Mutations in a minibinder against a DUF1993 domain-containing protein

A site that mixes charged, polar and nonpolar side chains poses a problem of balance: a binder must cover the nonpolar surface without stripping water from polar groups that it cannot pair. Such a site, formed by helices, loops and strand residues of a DUF1993 domain-containing protein from Betaproteobacteria, was the target here for a helical minibinder of 70 residues. All structures and binding outcomes were computational predictions, and none came from an assay.

Target sequence: MTCSLYTASVPVFSRYLRQLDTMLDKAARHVSEQRGGDATLLAARLAPDMFPLRQQISTAIGFSLRACAPVAARAVPVMPPGDADFAALRARIAFALAWLADLPPDQIDGGATRTITTMAGQATHTLNGADYLLHYALPNFFFHLGMAYAILRAQGVPLGKPDFDGFHAYAPGFSFPLVSS

Starting binder sequence: SAAEELVRLFKKNPEDGRKFAAKLVKKLPKKVRMAAVDAAQEHLEKNHKNLGLTKAEASQLADIVADVFN

Structure prediction before any mutation:
Amino acid sequence: MTCSLYTASVPVFSRYLRQLDTMLDKAARHVSEQRGGDATLLAARLAPDMFPLRQQISTAIGFSLRACAPVAARAVPVMPPGDADFAALRARIAFALAWLADLPPDQIDGGATRTITTMAGQATHTLNGADYLLHYALPNFFFHLGMAYAILRAQGVPLGKPDFDGFHAYAPGFSFPLVSS
Amino acid sequence: SAAEELVRLFKKNPEDGRKFAAKLVKKLPKKVRMAAVDAAQEHLEKNHKNLGLTKAEASQLADIVADVFN
Repeated sequence: MTCSLYTASVPVFSRYLRQLDTMLDKAARHVSEQRGGDATLLAARLAPDMFPLRQQISTAIGFSLRACAPVAARAVPVMPPGDADFAALRARIAFALAWLADLPPDQIDGGATRTITTMAGQATHTLNGADYLLHYALPNFFFHLGMAYAILRAQGVPLGKPDFDGFHAYAPGFSFPLVSS
Repeated sequence: SAAEELVRLFKKNPEDGRKFAAKLVKKLPKKVRMAAVDAAQEHLEKNHKNLGLTKAEASQLADIVADVFN
């Protein structure tokens, strides 16, 4: 079995960005008949000191670009503006997917030993490209993706693991037991 | 002003803007940080023209501010 830095990263970002896009489509449909529904849902938080849904989504998308660009020795691209509705966030996903699709594998693989300096909150870290991508950026991408999924679920959007990862499937008619059935 | 200096450093080099924003967050009590992030993002979006930023630049800087304030 052979794994390169590229195959361990860029296709993973792309796959889960596509899943995020489908989850945002479901979220938009869920609130489509509510006045201001996008804005209300995008403002929801799991706790007062945590990012709202719109920022969880935007930060996840941003990590895919901040992960790959320095490793490929490219400037981090500027995403389309706006996070006020799901359409704007889906435009950011489309932008990120197109940018990632344009990355040659050797630019990622060739960056495995490149020295990358980044700030995480108030801490400064210097990592080689492989550790930066696999130990820092990819886990943070999934952290924010997971938070977005959790907020959407908590707000009643009908999502499950198939929507999150595209791997899980359940038999037709299957449902999990409800706590208060 | 702190906002003008942040924009100046960001336009020079986004990482300099990030470093300056991180310095600002050191001065804030934890309990007010998220409210400060919300206010800063709103200010950048509403006043981007007065700050000499395009819409795209304001969105990018707003994301940087959220990232370092967390």

At each step, a script mutated the template, meaning the best design so far, and the variant was ranked against it. Only a variant that ranked higher replaced the template.

Step 1. V68T put a hydroxyl in place of a methyl group in binder helix 4. The starting design could not be placed reliably on the target, so the partners of V68 were unknown. The variant ranked lower and also lacked a dependable placement, leaving no contacts to explain the result.

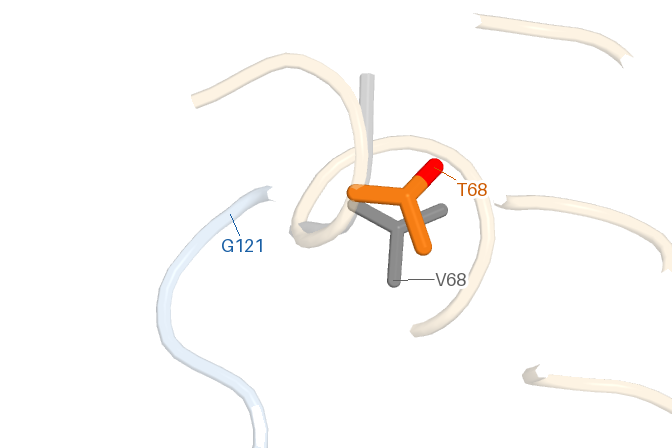
Binder mutation V68T, with the old side chain in gray, the new one in orange and target G121 in blue. These views use one predicted model apiece and draw its polar contacts as dashes; a bond that most other predictions lack is treated as absent in the text.

Step 2. D38E lengthened an acidic side chain in binder helix 3, and Q60H exchanged an amide for an imidazole in helix 4. Neither original residue had assignable contacts. The rank was essentially unchanged, and the template was kept. The binding mode remained uncertain, and the two mutations could have been either individually neutral or mutually offsetting.

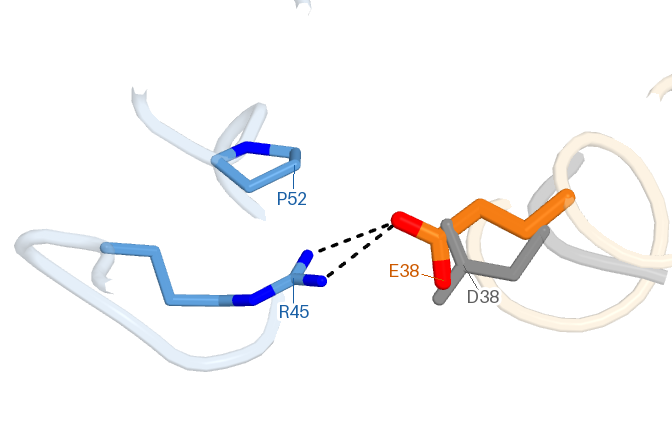
Binder mutation D38E, shown with target R45 and P52.

Step 3. M34R replaced a flexible, nonpolar methionine of binder helix 3, whose partners were undetermined, with a positively charged arginine. This design ranked below the template. Its position on the target was unresolved, so loss of nonpolar surface could not be distinguished from an unfavorable charge.

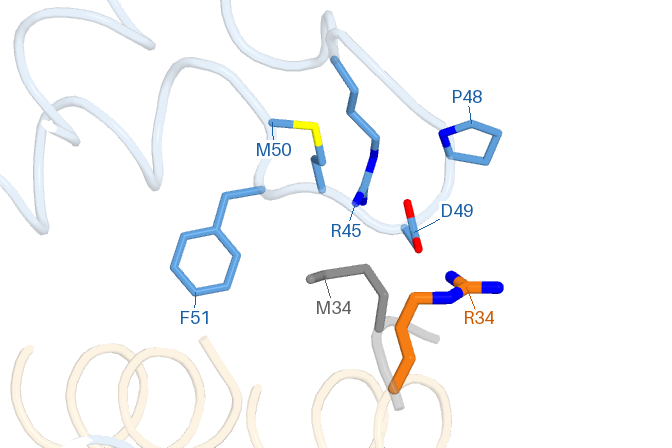
Binder mutation M34R, with target R45, P48, D49, M50 and F51.

Step 4. D38K reversed a charge in binder helix 3, while N70S shortened the polar residue in the binder's terminal loop. No contacts were established for D38 or N70. The pair ranked lower. The modelled complex was again unreliable, and this step did not separate the two effects.

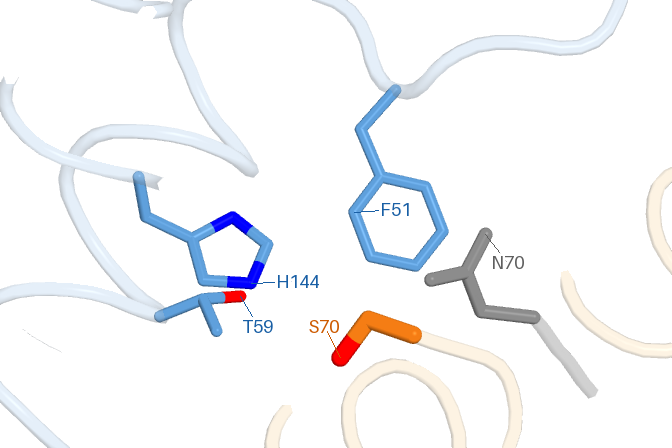
Binder mutation N70S, with target F51, T59 and H144.

Step 5. D38N converted the same helix 3 aspartate, still without a known partner, to a neutral amide of nearly the same shape. A lower rank followed. No trustworthy interface emerged, but so conservative a change in shape suggested that the negative charge itself mattered.

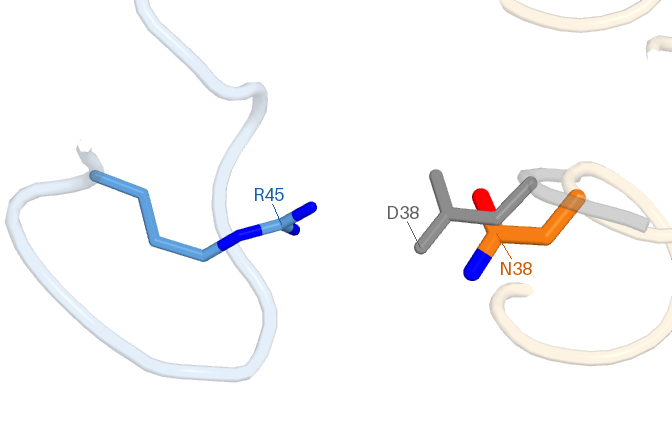
Binder mutation D38N, drawn with target R45.

Step 6. A22S added a hydroxyl to an alanine in binder helix 2 that had no defined target contacts. Variant and template ranked about equally, and the mutation was not retained. The binder's orientation stayed unsettled, so the step indicated only that a small polar group was tolerated.

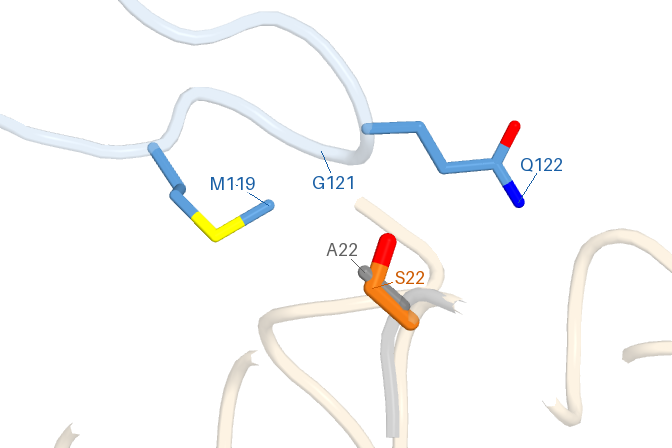
Binder mutation A22S, with target M119, G121 and Q122.

Step 7. R18E turned a long basic residue of binder helix 2 into a shorter acid. What the arginine touched was unknown at this stage. The reversal ranked lower, and it yielded no credible arrangement of the two chains from which to infer a cause.

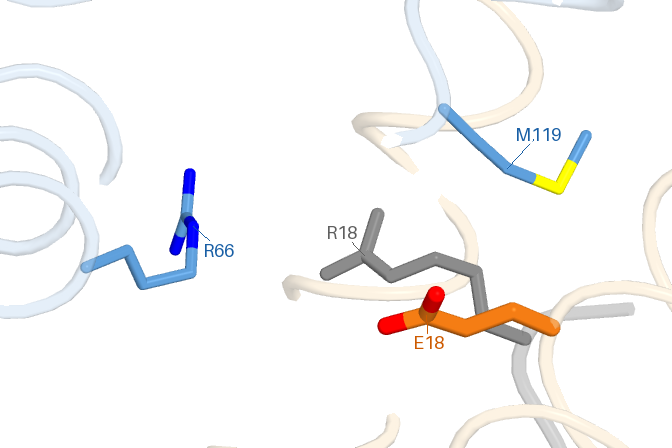
Binder mutation R18E, shown with target R66 and M119.

Step 8. K19L replaced a charged residue in binder helix 2 with a nonpolar one, and D67E extended an acid in helix 4. The contacts of both original residues were undefined. The variant ranked roughly level with the template and was not carried forward. Its model did show an interface, with binder L19 resting against target M119 and binder E67 forming a salt bridge to target R66. Both pairings were chemically reasonable, yet they brought no net gain.

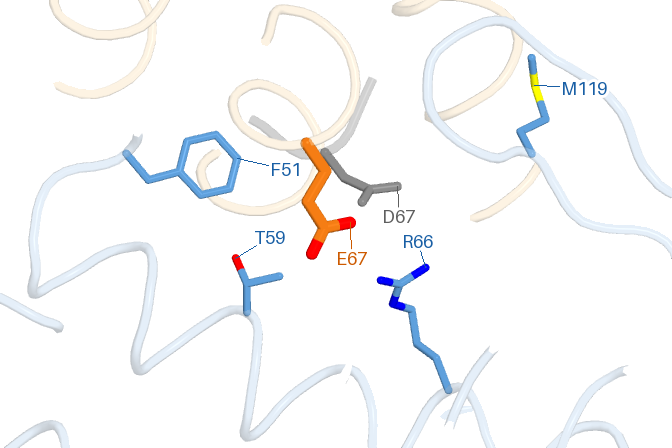
Binder mutation D67E, with target F51, T59, R66 and M119.

Step 9. A22F placed a bulky aromatic ring in binder helix 2, where the alanine still had no identified partner. The design ranked lower and could not be positioned with confidence. Since serine had been tolerated, excess bulk was a possible cause, although no contacts confirmed it.

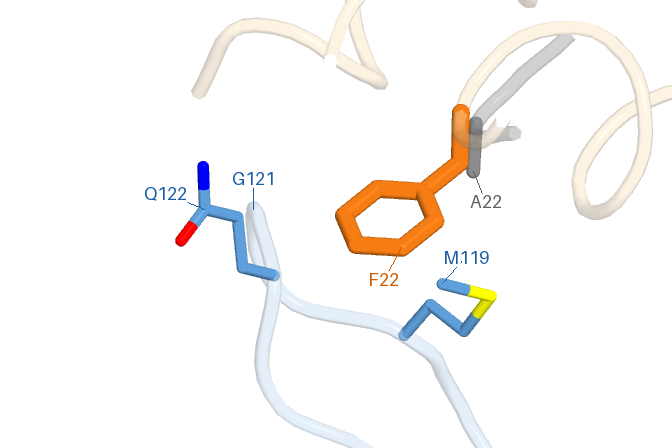
Binder mutation A22F, drawn with target M119, G121 and Q122.

Step 10. P14K substituted a flexible, charged lysine for a proline in binder helix 2 whose relation to the target was undetermined. It ranked lower, and the binding mode was again unclear. Proline restricts the backbone, so the effect may have arisen within the binder's own fold.

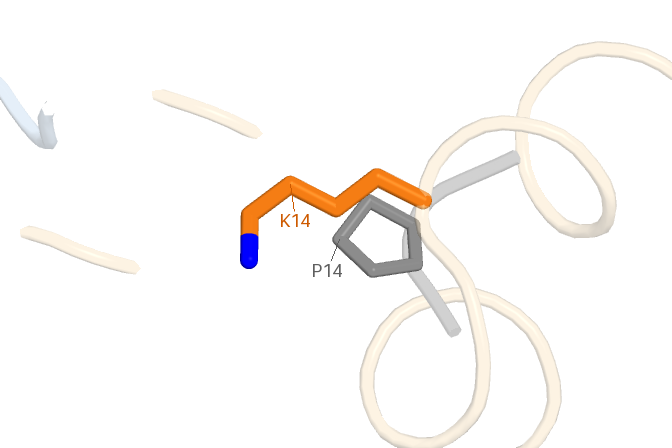
Binder mutation P14K, with no target residue near enough to be drawn.

Step 11. F69Y added a hydroxyl to an aromatic ring in binder helix 4. Like the rest of the starting design, F69 had no reliable contacts. The variant ranked far higher and became the template. In a now well-defined complex, binder Y69 lay against target F51 and formed a hydrogen bond to the backbone of target D49, in the same loop. Tyrosine probably suited this loop because its ring covered nonpolar surface while its hydroxyl supplied a directional bond that the phenylalanine side chain could not make.

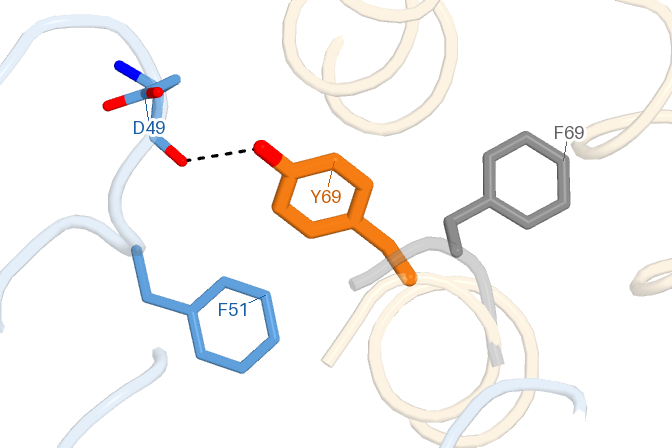
Binder mutation F69Y, with target D49 and F51.

Step 12. A66V enlarged an alanine in binder helix 4 that sat against target F51 and Q55. The mutant ranked far lower, and its placement on the target became uncertain. The alanine's methyl group likely filled the available space, so that a branched side chain held the surfaces apart. Valine's weaker preference for helices may also have contributed.

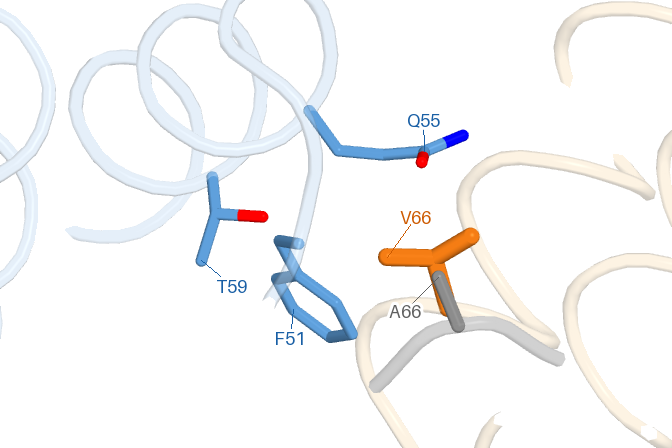
Binder mutation A66V, shown with target F51, Q55 and T59.

Step 13. D63E added a methylene group to an acid in binder helix 4. The aspartate had formed a salt bridge with target R92 while lying near the like charge of target D83. This variant ranked higher, and E63 joined Y69 in the template. The glutamate kept the salt bridge and gained hydrogen bonds to Q55 and S58 on a target helix. Because it remained close to D83, the benefit probably came from longer reach rather than relief of repulsion.

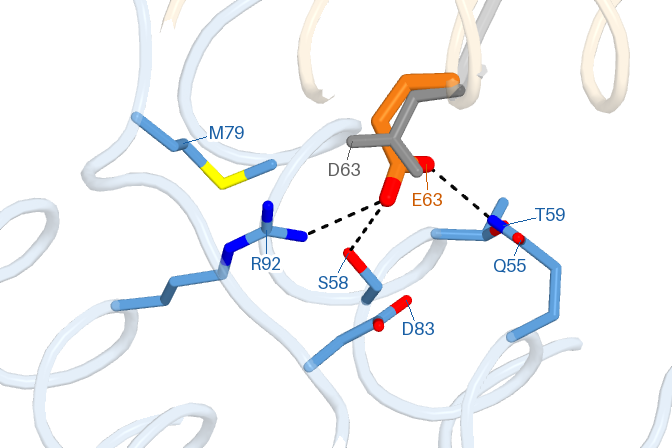
Binder mutation D63E, with target Q55, S58, T59, M79, D83 and R92.

Step 14. M34E and D38Q were introduced together in binder helix 3. M34 had rested against target D49 and F51, and D38 had formed a salt bridge with target R45. The double mutant ranked far below the template and lost its defined binding mode. Glutamate would have set a negative charge beside an acid and an aromatic ring, while glutamine could not offer R45 a countercharge. Either mutation, or both, could have accounted for the loss.

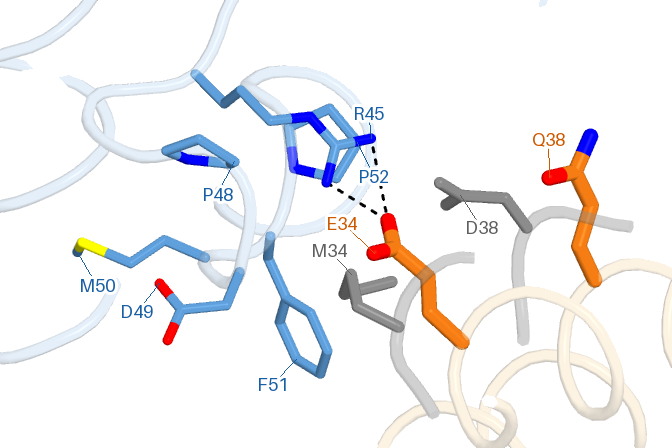
Binder mutations M34E and D38Q, with target R45 and the stretch from P48 to P52.

Step 15. D38K, this time alone, put a positive charge in place of the binder aspartate paired with target R45. It ranked far lower, and no dependable complex was obtained. Lysine presumably turned an attraction into a repulsion. That reading fitted the whole series at position 38: every variant lacking the negative charge ranked lower, whereas the one carrying glutamate held its rank.

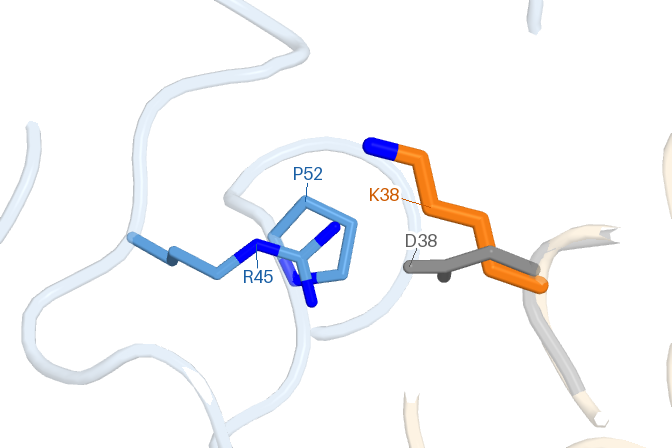
Binder mutation D38K, laid onto the earlier design's pose, with target R45 and P52.

Step 16. D67Y exchanged the binder helix 4 aspartate that formed a salt bridge with target R66 for a neutral aromatic residue. The result was a far lower rank. The tyrosine lay against target T59 and R66, but that packing apparently did not compensate for the lost charge pair. Consistent with this, the glutamate of step 8 had paired with R66 in a variant that showed no net penalty.

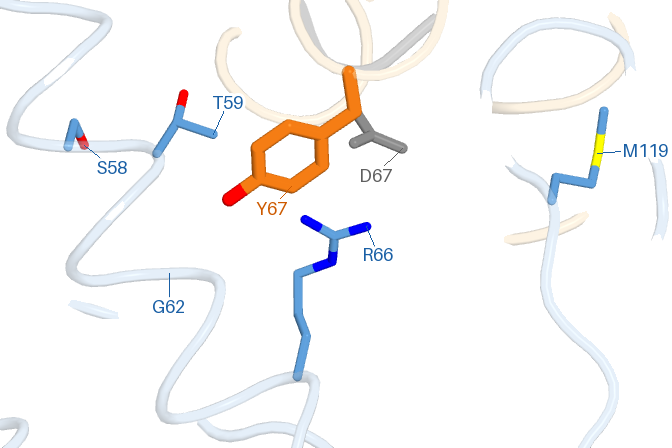
Binder mutation D67Y, drawn with target S58, T59, G62, R66 and M119.

Step 17. E45K reversed a charge in binder helix 3, and A56V enlarged a nonpolar residue in helix 4. E45 had made no persistent target contact, and A56 had only grazed target V78 and P81. The combination ranked higher, and both mutations entered the template. K45 formed a salt bridge with target D83, although it also approached the positive charge of target R54, and V56 settled against P81. Binder S59 meanwhile traded a hydrogen bond to the backbone of target G82 for one to target R92. The new charge pair, the fuller packing and this rearrangement were all plausible contributors, but neither mutation was tested alone.

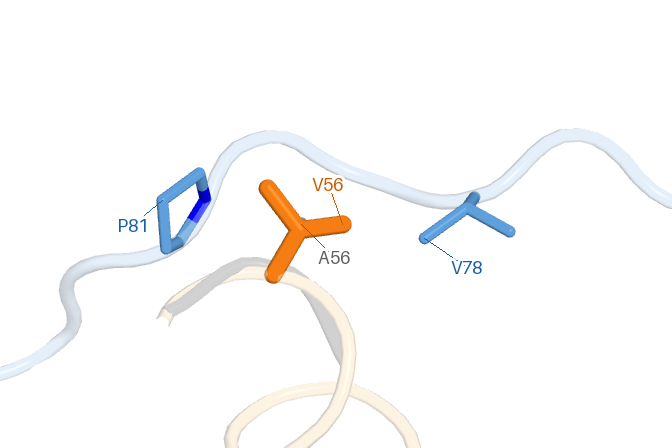
Binder mutation A56V, with target V78 and P81.

Step 18. K26R kept the positive charge at a binder helix 2 position where lysine had made only glancing contact with target Q122. The rank stayed about the same, and the template was retained. Arginine formed a hydrogen bond to Q122, which may have added little because water could satisfy both groups about as well.

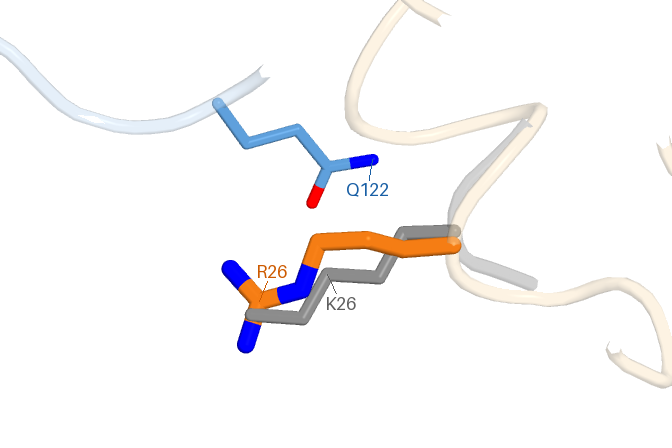
Binder mutation K26R, shown with target Q122.

The best design overall was the template from step 17, carrying E45K, A56V, D63E and F69Y. It ranked far higher than the starting design, and its interface was predicted with confidence.

Final binder sequence: SAAEELVRLFKKNPEDGRKFAAKLVKKLPKKVRMAAVDAAQEHLKKNHKNLGLTKVEASQLAEIVADVYN

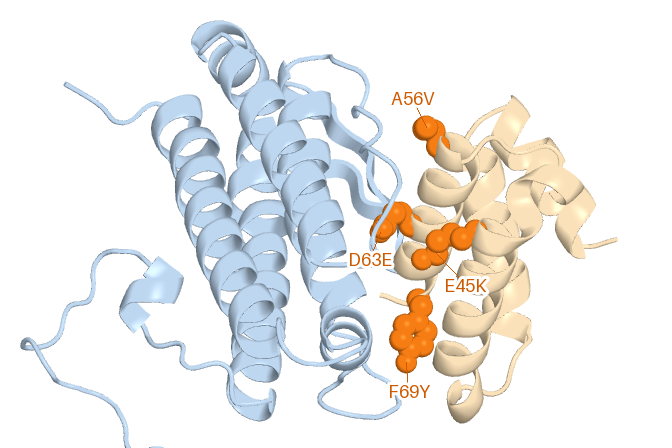
The whole final complex, with the target in pale blue, the binder in pale orange and the side chains that differ from the start as orange spheres.

The predictions favored a binder that closely covered the target loop bearing D49 and F51. This called for tyrosine at binder position 69, combining ring contact with a backbone hydrogen bond, a small alanine at 66, and an uncharged methionine at 34. Binder N70 also touched F51 and hydrogen-bonded to target H144. Around this patch, the predictions favored acids facing the target's arginines: binder position 38 opposite R45, 67 opposite R66, and 63 opposite R92, where glutamate was long enough to reach Q55 and S58 as well. Lysine at 45, facing target D83, and valine at 56, against target P81, were favored as a pair.

Further support in the model came from binder R18, which lay along target M119 and bonded to the backbone of G121, and binder Q41, which bonded to target R54 and Q55 but was never varied. The predictions disfavored removing the negative charge at binder position 38 or 67, placing a charge at 34, reversing the charge at 18, and introducing valine at 66 or phenylalanine at 22. They also favored keeping binder P14 and V68, for reasons that the contacts did not reveal.